Designing a nanobody against ribonuclease P protein component 4

The target is ribonuclease P protein component 4 from Methanosarcinales.

Target sequence: MRRKNKKEWIREMAHKRIRLLFKLAEESFEKAPRLSNRYVQLAKKISMRHRIRMPRALKRRICKECGTFLVPGSNCRIRIRNDRILTTCLECGMIMRIPF

Starting nanobody, numbered sequentially along the chain: QVQLVESGGGLVQPGGSLRLSCAASGFDFDDAWMNWYRQVPGQGLEWVTSILTTGNTYYADSVKGRFTVSRDNPKSTVSLQMNSLKPEDTGVYYCMALDWSPDDDEHWGQGTQVTVSS

The predicted pose of the binder on its target:
């Protein structure tokens, strides 16, 4: 493997780990919501460590302010206004505005 | 190309039932959160229900106990069984998918009309 391909491999593995952590967070949410928060917070750290562009799925499923794993109808509210998605974290009140 | 096509809407009397369906294609349905939203006349768009990849379901308080969401992953469909319908359930019901696409992870259907009236 060439060295530039090694960097691509590391990024692919990090992306796969981020995706796995979100699956674990989803699976843990009902029984252990604190563990779900830890999984997505770790996924965010991995994204920053490897300088991976933040996936939209990550942005929409983690509160930017408090790091809570966000699930509609349980701990966040989603509304559509014009060309934006407004996600309100009910744990801390943060409103995240994501364009369409 | 992603498609979400809702069906099953119609006119029903209060207390009646309808079953909505949303057929999906063009994305990894098994790995997507599936959602129903509704546009109520004179009000904004509101969240109704979600079903996650685990099959766990969540409901708005206004529909709990009356509505049941389900998914059929082999057929790439999500369904909404609506029982004990009330006039305030009238609106356009949209299917929405959140997948893992890195660029465009949010997909909306065109909606299906539900009218609950005497």
């Amino acid at each position: 493997m060439r060295r530039k391909n090694k960097k691509e491999w590391i990024r692919e593995m990090a992306h796969k780990r981020i995706r796995l952590l979100f699956k674990l967070a989803e699976e843990s949410f009902e029984k252990a919501p604190r563990l779900s928060n830890r999984y997505v917070q770790l996924a965010k750290k991995i994204s920053m460590r490897h300088r991976i562009r933040m996936p939209r799925a990550l942005k929409r499923r983690i509160c930017k302010e408090c790091g809570t794993f966000l699930v509609p109808g349980s701990n966040c509210r989603i509304r559509i206004r014009n060309d934006r998605i407004l996600t309100t974290c009910l744990e801390c009140g943060m409103i995240m505005r994501i364009p369409f | 190309q992603v498609q979400l096509v809702e069906s099953g809407g119609g006119l029903v009397q209060p207390g009646g039932s309808l079953r909505l369906s949303c057929a999906a294609s063009g994305f990894d349905f098994d790995d997507a959160w599936m959602n129903w939203y509704r546009q109520v006349p004179g009000q904004g768009l509101e969240w109704v229900t979600s079903i996650l990849t685990t099959g766990n379901t969540y409901y708005a308080d206004s529909v709990k106990g009356r509505f049941t969401v389900s998914r059929d992953n082999p057929k790439s469909t999500v369904s909404l069984q609506m029982n004990s319908l009330k006039p305030e359930d009238t609106g356009v019901y949209y299917c929405m998918a959140l997948d893992w696409s890195p660029d465009d992870d949010e997909h909306w259907g065109q909606g299906t009309q539900v009218t609950v009236s005497s």

All structures and binding changes here are computed predictions, unconfirmed by measurement.

Problem: What does Y58V, in the binder's CDR2, do to the starting design?

Solution: Predicted binding is much weaker. Y58 hydrogen-bonds to target E30 and rests against V71 and S74, whereas the variant cannot be placed reliably on the target. Valine probably lacks both the reach and the hydroxyl for this role.

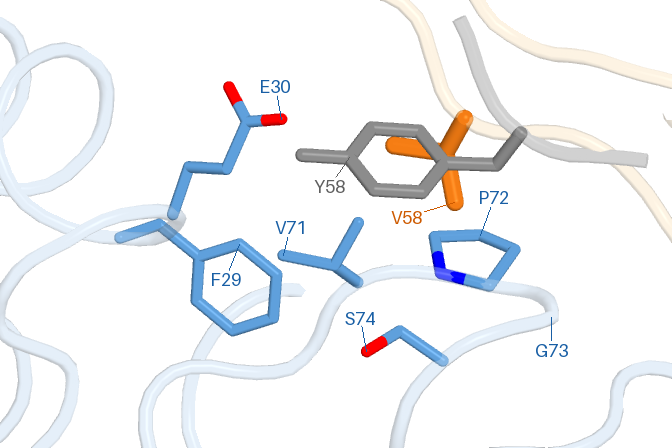
Y58V near target E30, V71 and S74, with the old side chain gray, the new one orange and target residues blue. Each close-up shows one of several predicted models, with close polar atoms joined by dashes; a bond that most other predictions lack is treated as absent in the text.

Problem: How does Y58N fare at the same binder position?

Solution: It is a poorer predicted binder, again with an uncertain placement. Asparagine can hydrogen-bond, but seems too short to replace a ring that spans target E30, V71 and S74.

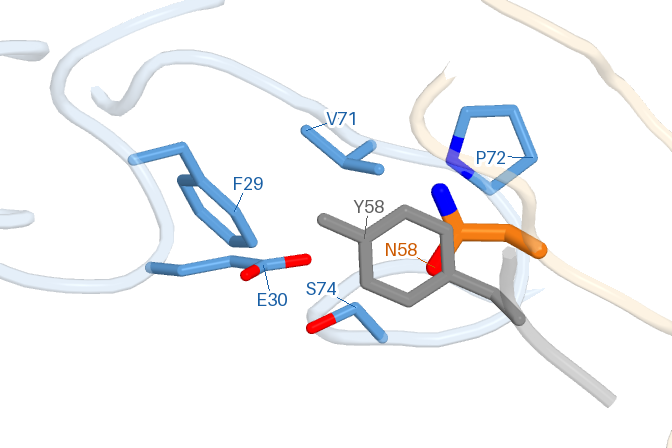
Y58N near target E30, V71 and S74.

Problem: What follows from E106D in the binder's CDR3?

Solution: Predicted binding is much stronger, and this becomes the best design so far. Both acids form a salt bridge with target R60, and binder L98 now also touches target A57. The shorter side chain may let the loop settle differently, though the contacts hardly explain so large a gain.

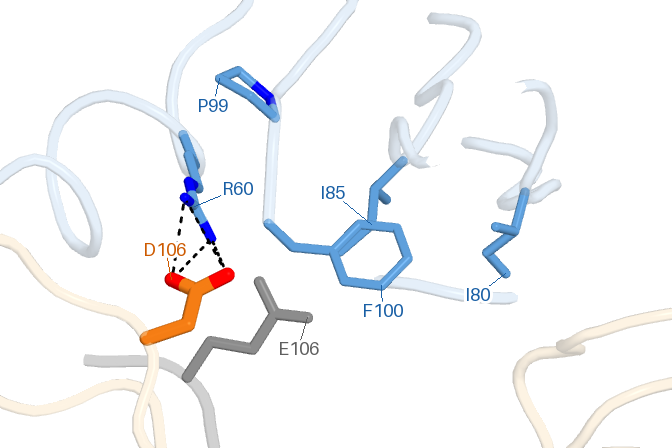
E106D near target R60, P99 and F100.

Problem: With that aspartate in place, what does D106R do?

Solution: The prediction is about level, so D106 stays. Arginine brings a like charge near target R60, but hydrogen-bonds to the backbone of target P99 and lies against F100. Binder D103 and D105 gain salt bridges with target R53 and R60, respectively, while binder L98 leaves A57. These gains and losses may cancel.

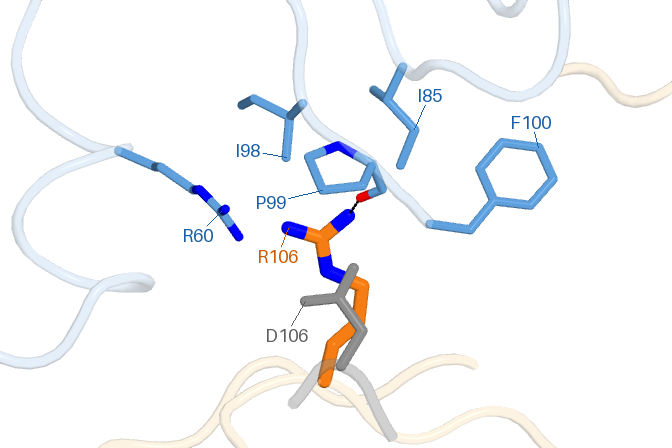
D106R near target R60, P99 and F100.

Problem: How does L52I+L98F, in the binder's CDR2 and CDR3, compare with the best design so far?

Solution: It comes out far behind in the prediction. I52 only grazes target E26, which leucine pressed against, and binder T54 loses its backbone hydrogen bond to E26. F98 keeps the contact with target A57. A loosened hold on E26 is a plausible cause, but the two changes cannot be separated.

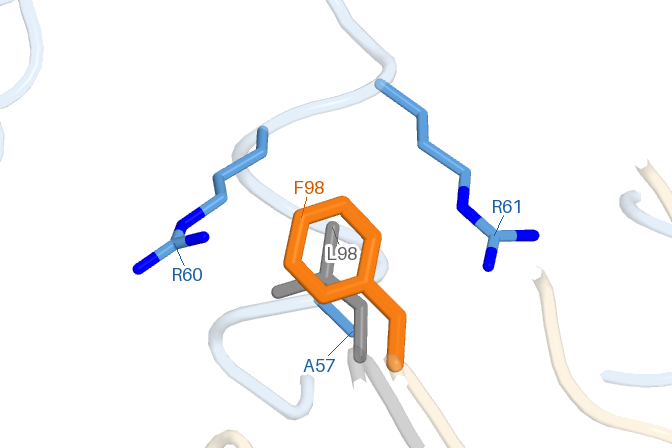
L98F near target A57, R60 and R61.

Problem: What is the effect of W100I in the binder's CDR3?

Solution: The variant is expected to be a stronger binder, and I100 is carried forward. Tryptophan touches target I18, R19, P55 and L58; isoleucine keeps only R19 and L58. Binder D31 also loses its salt bridge with target R19, and binder L98 its contact with A57. These losses do not explain the gain, though a compact side chain may fit more easily.

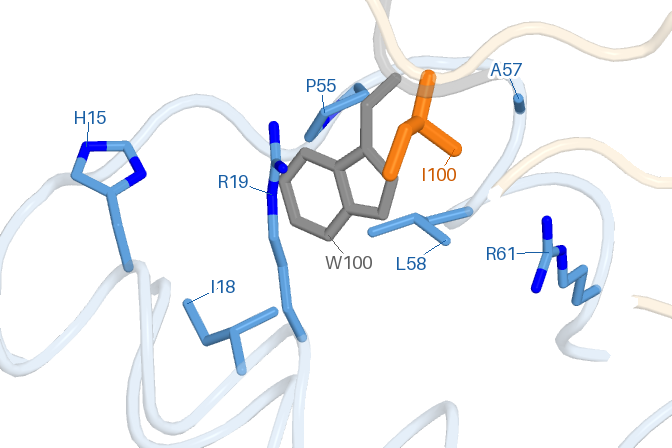
W100I near target I18, R19, P55 and L58.

Problem: How does I100L+D104E, both in the binder's CDR3, turn out?

Solution: Predicted binding is far weaker. Leucine still touches target R19 and L58, and neither acid at 104 has a lasting contact. Binder D31 regains target R19, but binder S50 slips off target P72 and binder T53 stops resting against E26. The cost may arise indirectly in CDR2, and neither change can be singled out.

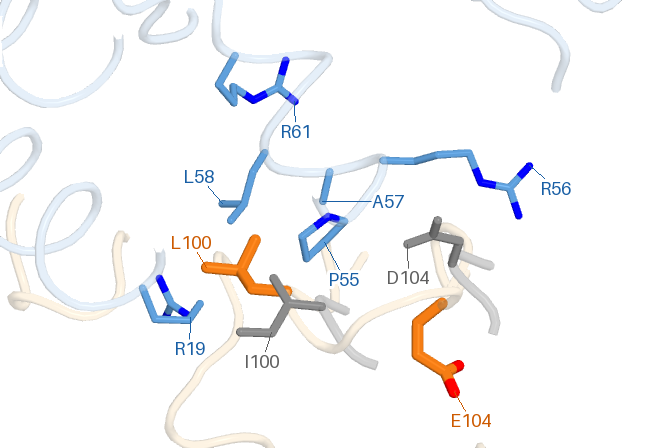
I100L+D104E near target R19, P55, R56 and L58.

Problem: What happens with D104L alone in the binder?

Solution: It comes out behind in the prediction. Neither residue touches the target steadily, so contacts offer no explanation. Aspartate might support the loop's shape or suit the positively charged surface nearby.

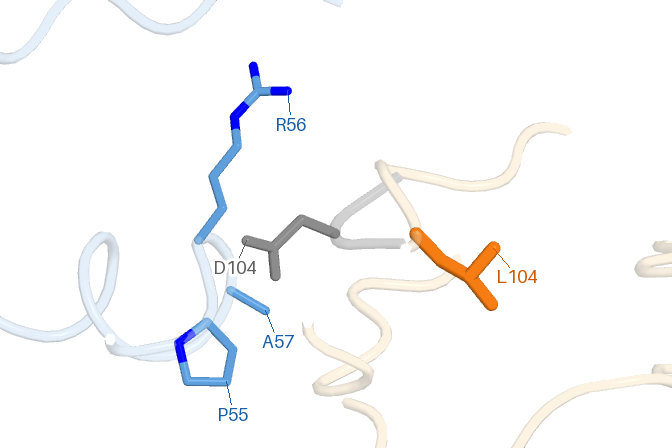
D104L near target P55, R56 and A57.

Problem: What does L52I+T54Y do in the binder's CDR2?

Solution: This is a much poorer predicted binder. I52 keeps its contact with target E26 this time. Y54, however, touches only target E27, giving up threonine's packing and backbone hydrogen bond with E26. The ring may be too bulky here, although L52I could share the cost.

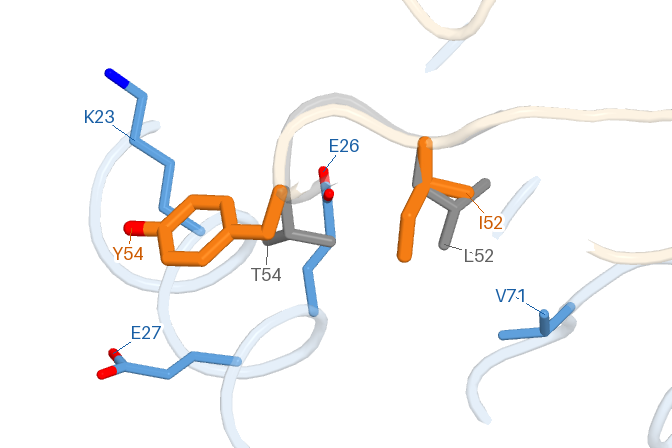
L52I+T54Y near target K23, E26 and E27.

Problem: How does D30P, in the binder's CDR1, affect the design?

Solution: Predicted binding is essentially unchanged, and D30 stays. Neither residue makes a lasting target contact, and the loop appears to tolerate proline's rigidity.

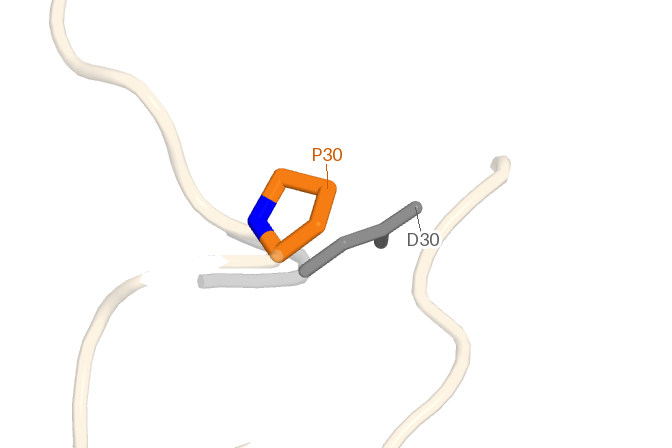
D30P, with no target residue close enough to be drawn.

Problem: What comes of S50Y in the binder's CDR2?

Solution: The variant is expected to be a weaker binder. Tyrosine keeps serine's contact with target P72 and adds I78. Binder D31 and D104 gain salt bridges with target R19 and R53, respectively, and binder I100 reaches target P55, but binder T54 loses target E27. The added contacts bring no net benefit, perhaps because the ring shifts CDR2.

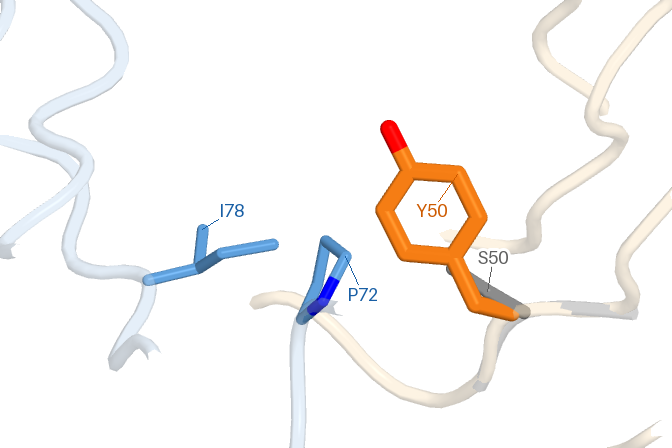
S50Y near target P72 and I78.

Problem: How does Y58M in the binder compare with the best design so far?

Solution: Predicted binding is much weaker, and no dependable bound arrangement emerges. Methionine is long, but offers neither a flat ring for target V71 and S74 nor a hydroxyl for E30, which may be why it cannot replace tyrosine.

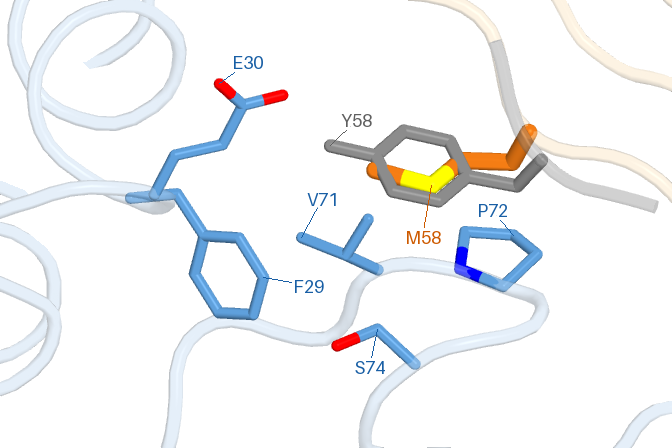
Y58M near target E30, V71 and S74.

Problem: What does T53Y do in the binder's CDR2?

Solution: It falls far behind in the prediction. T53 hydrogen-bonds to target K23 and holds E26 through both side chain and backbone. With tyrosine, the binder's placement is uncertain. A large ring probably cannot fit where the small hydroxyl group sits.

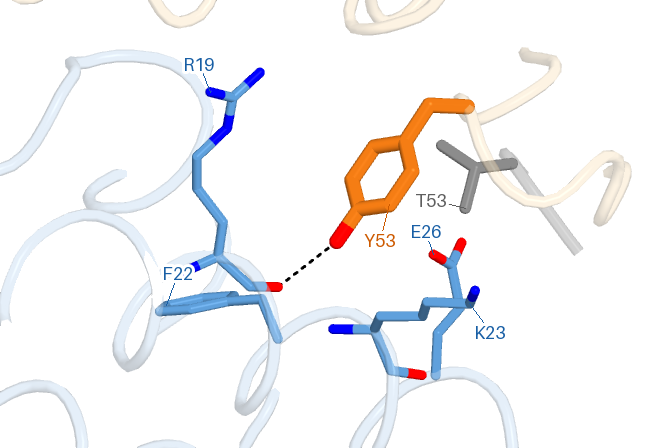
T53Y near target K23 and E26.

Problem: How does the binder fare with T54V+D106R?

Solution: It is a better predicted binder, and both changes are carried forward. Valine, shaped much like threonine, keeps the backbone hydrogen bond to target E26 and the packing against E26 and E27. R106 again trades the salt bridge with target R60 for contacts with P99 and F100, and binder S50 loses target P72. D106R alone was neutral in an earlier design, which points toward T54V, but valine is not tested alone. Its extra methyl group may suit the carbon portions of the two glutamates.

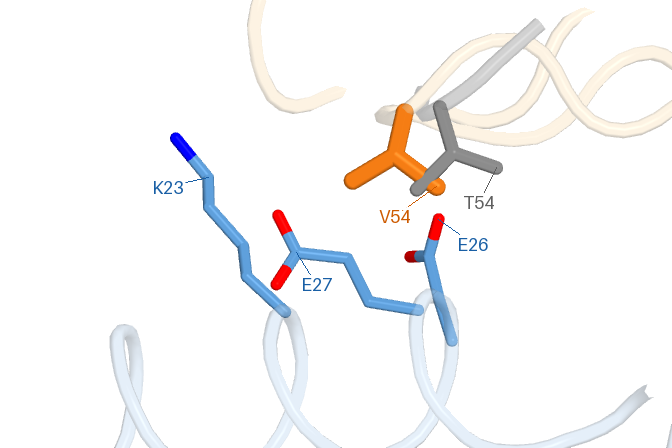
T54V near target K23, E26 and E27.

Problem: What does Y58L do to this updated binder?

Solution: Predicted binding is far weaker. Leucine touches only target V71, losing S74 and both the hydrogen bond and the packing with E30. Binder W47 also loses target I78. Hydrophobic bulk alone appears insufficient here.

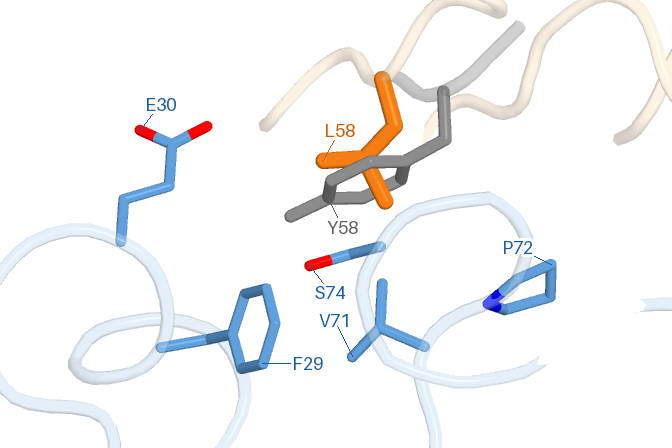
Y58L near target E30, V71 and S74.

Problem: What is the effect of N56R in the binder's CDR2?

Solution: It comes out about even in the prediction, so N56 stays. The hydrogen bond moves from the backbone of target E26 to that of E27. Arginine also leans on target E30, while binder Y58 stops packing there, so one set of contacts seems simply to replace another.

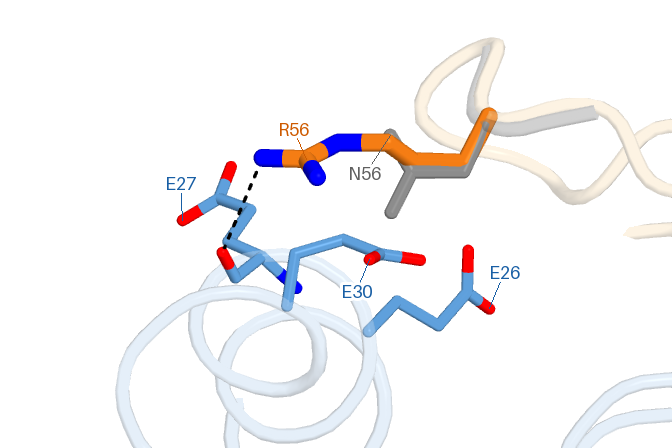
N56R near target E26, E27 and E30.

The best design overall carries T54V+W100I+E106R relative to the start. Its predicted binding is much stronger, and its interface is modelled with confidence.

Final sequence: QVQLVESGGGLVQPGGSLRLSCAASGFDFDDAWMNWYRQVPGQGLEWVTSILTVGNTYYADSVKGRFTVSRDNPKSTVSLQMNSLKPEDTGVYYCMALDISPDDDRHWGQGTQVTVSS

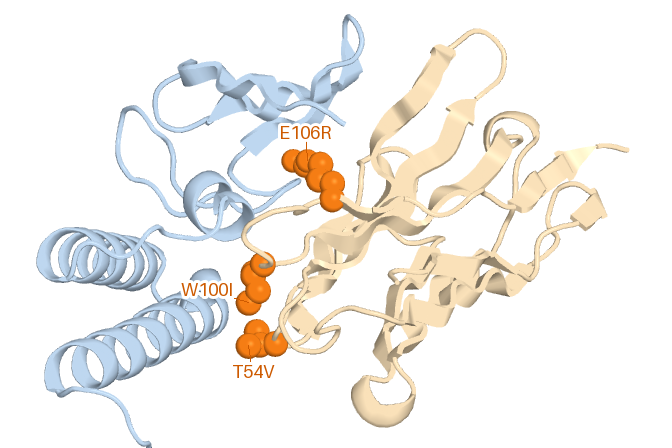
The whole final complex, with the target pale blue, the binder pale orange and side chains that differ from the start as orange spheres.

For this target, the predictions favor a close fit around its E26 and E30. Binder W33, L52, T53, V54 and N56 gather around E26, where a small hydrogen-bonding side chain suits position 53 and a compact branched one suits 54. Binder position 58 favors tyrosine over every replacement tried, probably because it both bonds to target E30 and covers V71 and S74.

In the binder's CDR3, the predictions prefer isoleucine to tryptophan at 100, against target R19 and L58. Position 106 does better with aspartate than glutamate and also accepts arginine, so its salt bridge with target R60 appears dispensable. The final model further pairs binder D31 with target R19 and K23, and binder D105 with target R56 and R60, while framework Y37, L45 and W47 cover the target's hydrophobic P72, I78, I80 and F100. These binder positions are not varied.

The predictions argue against replacing binder Y58, placing tyrosine at 50 or 53, or putting leucine at 104. L52I, T54Y, L98F, I100L and D104E also warrant caution, though each is seen only in a pair. Throughout, extra contacts alone are a poor guide to stronger predicted binding.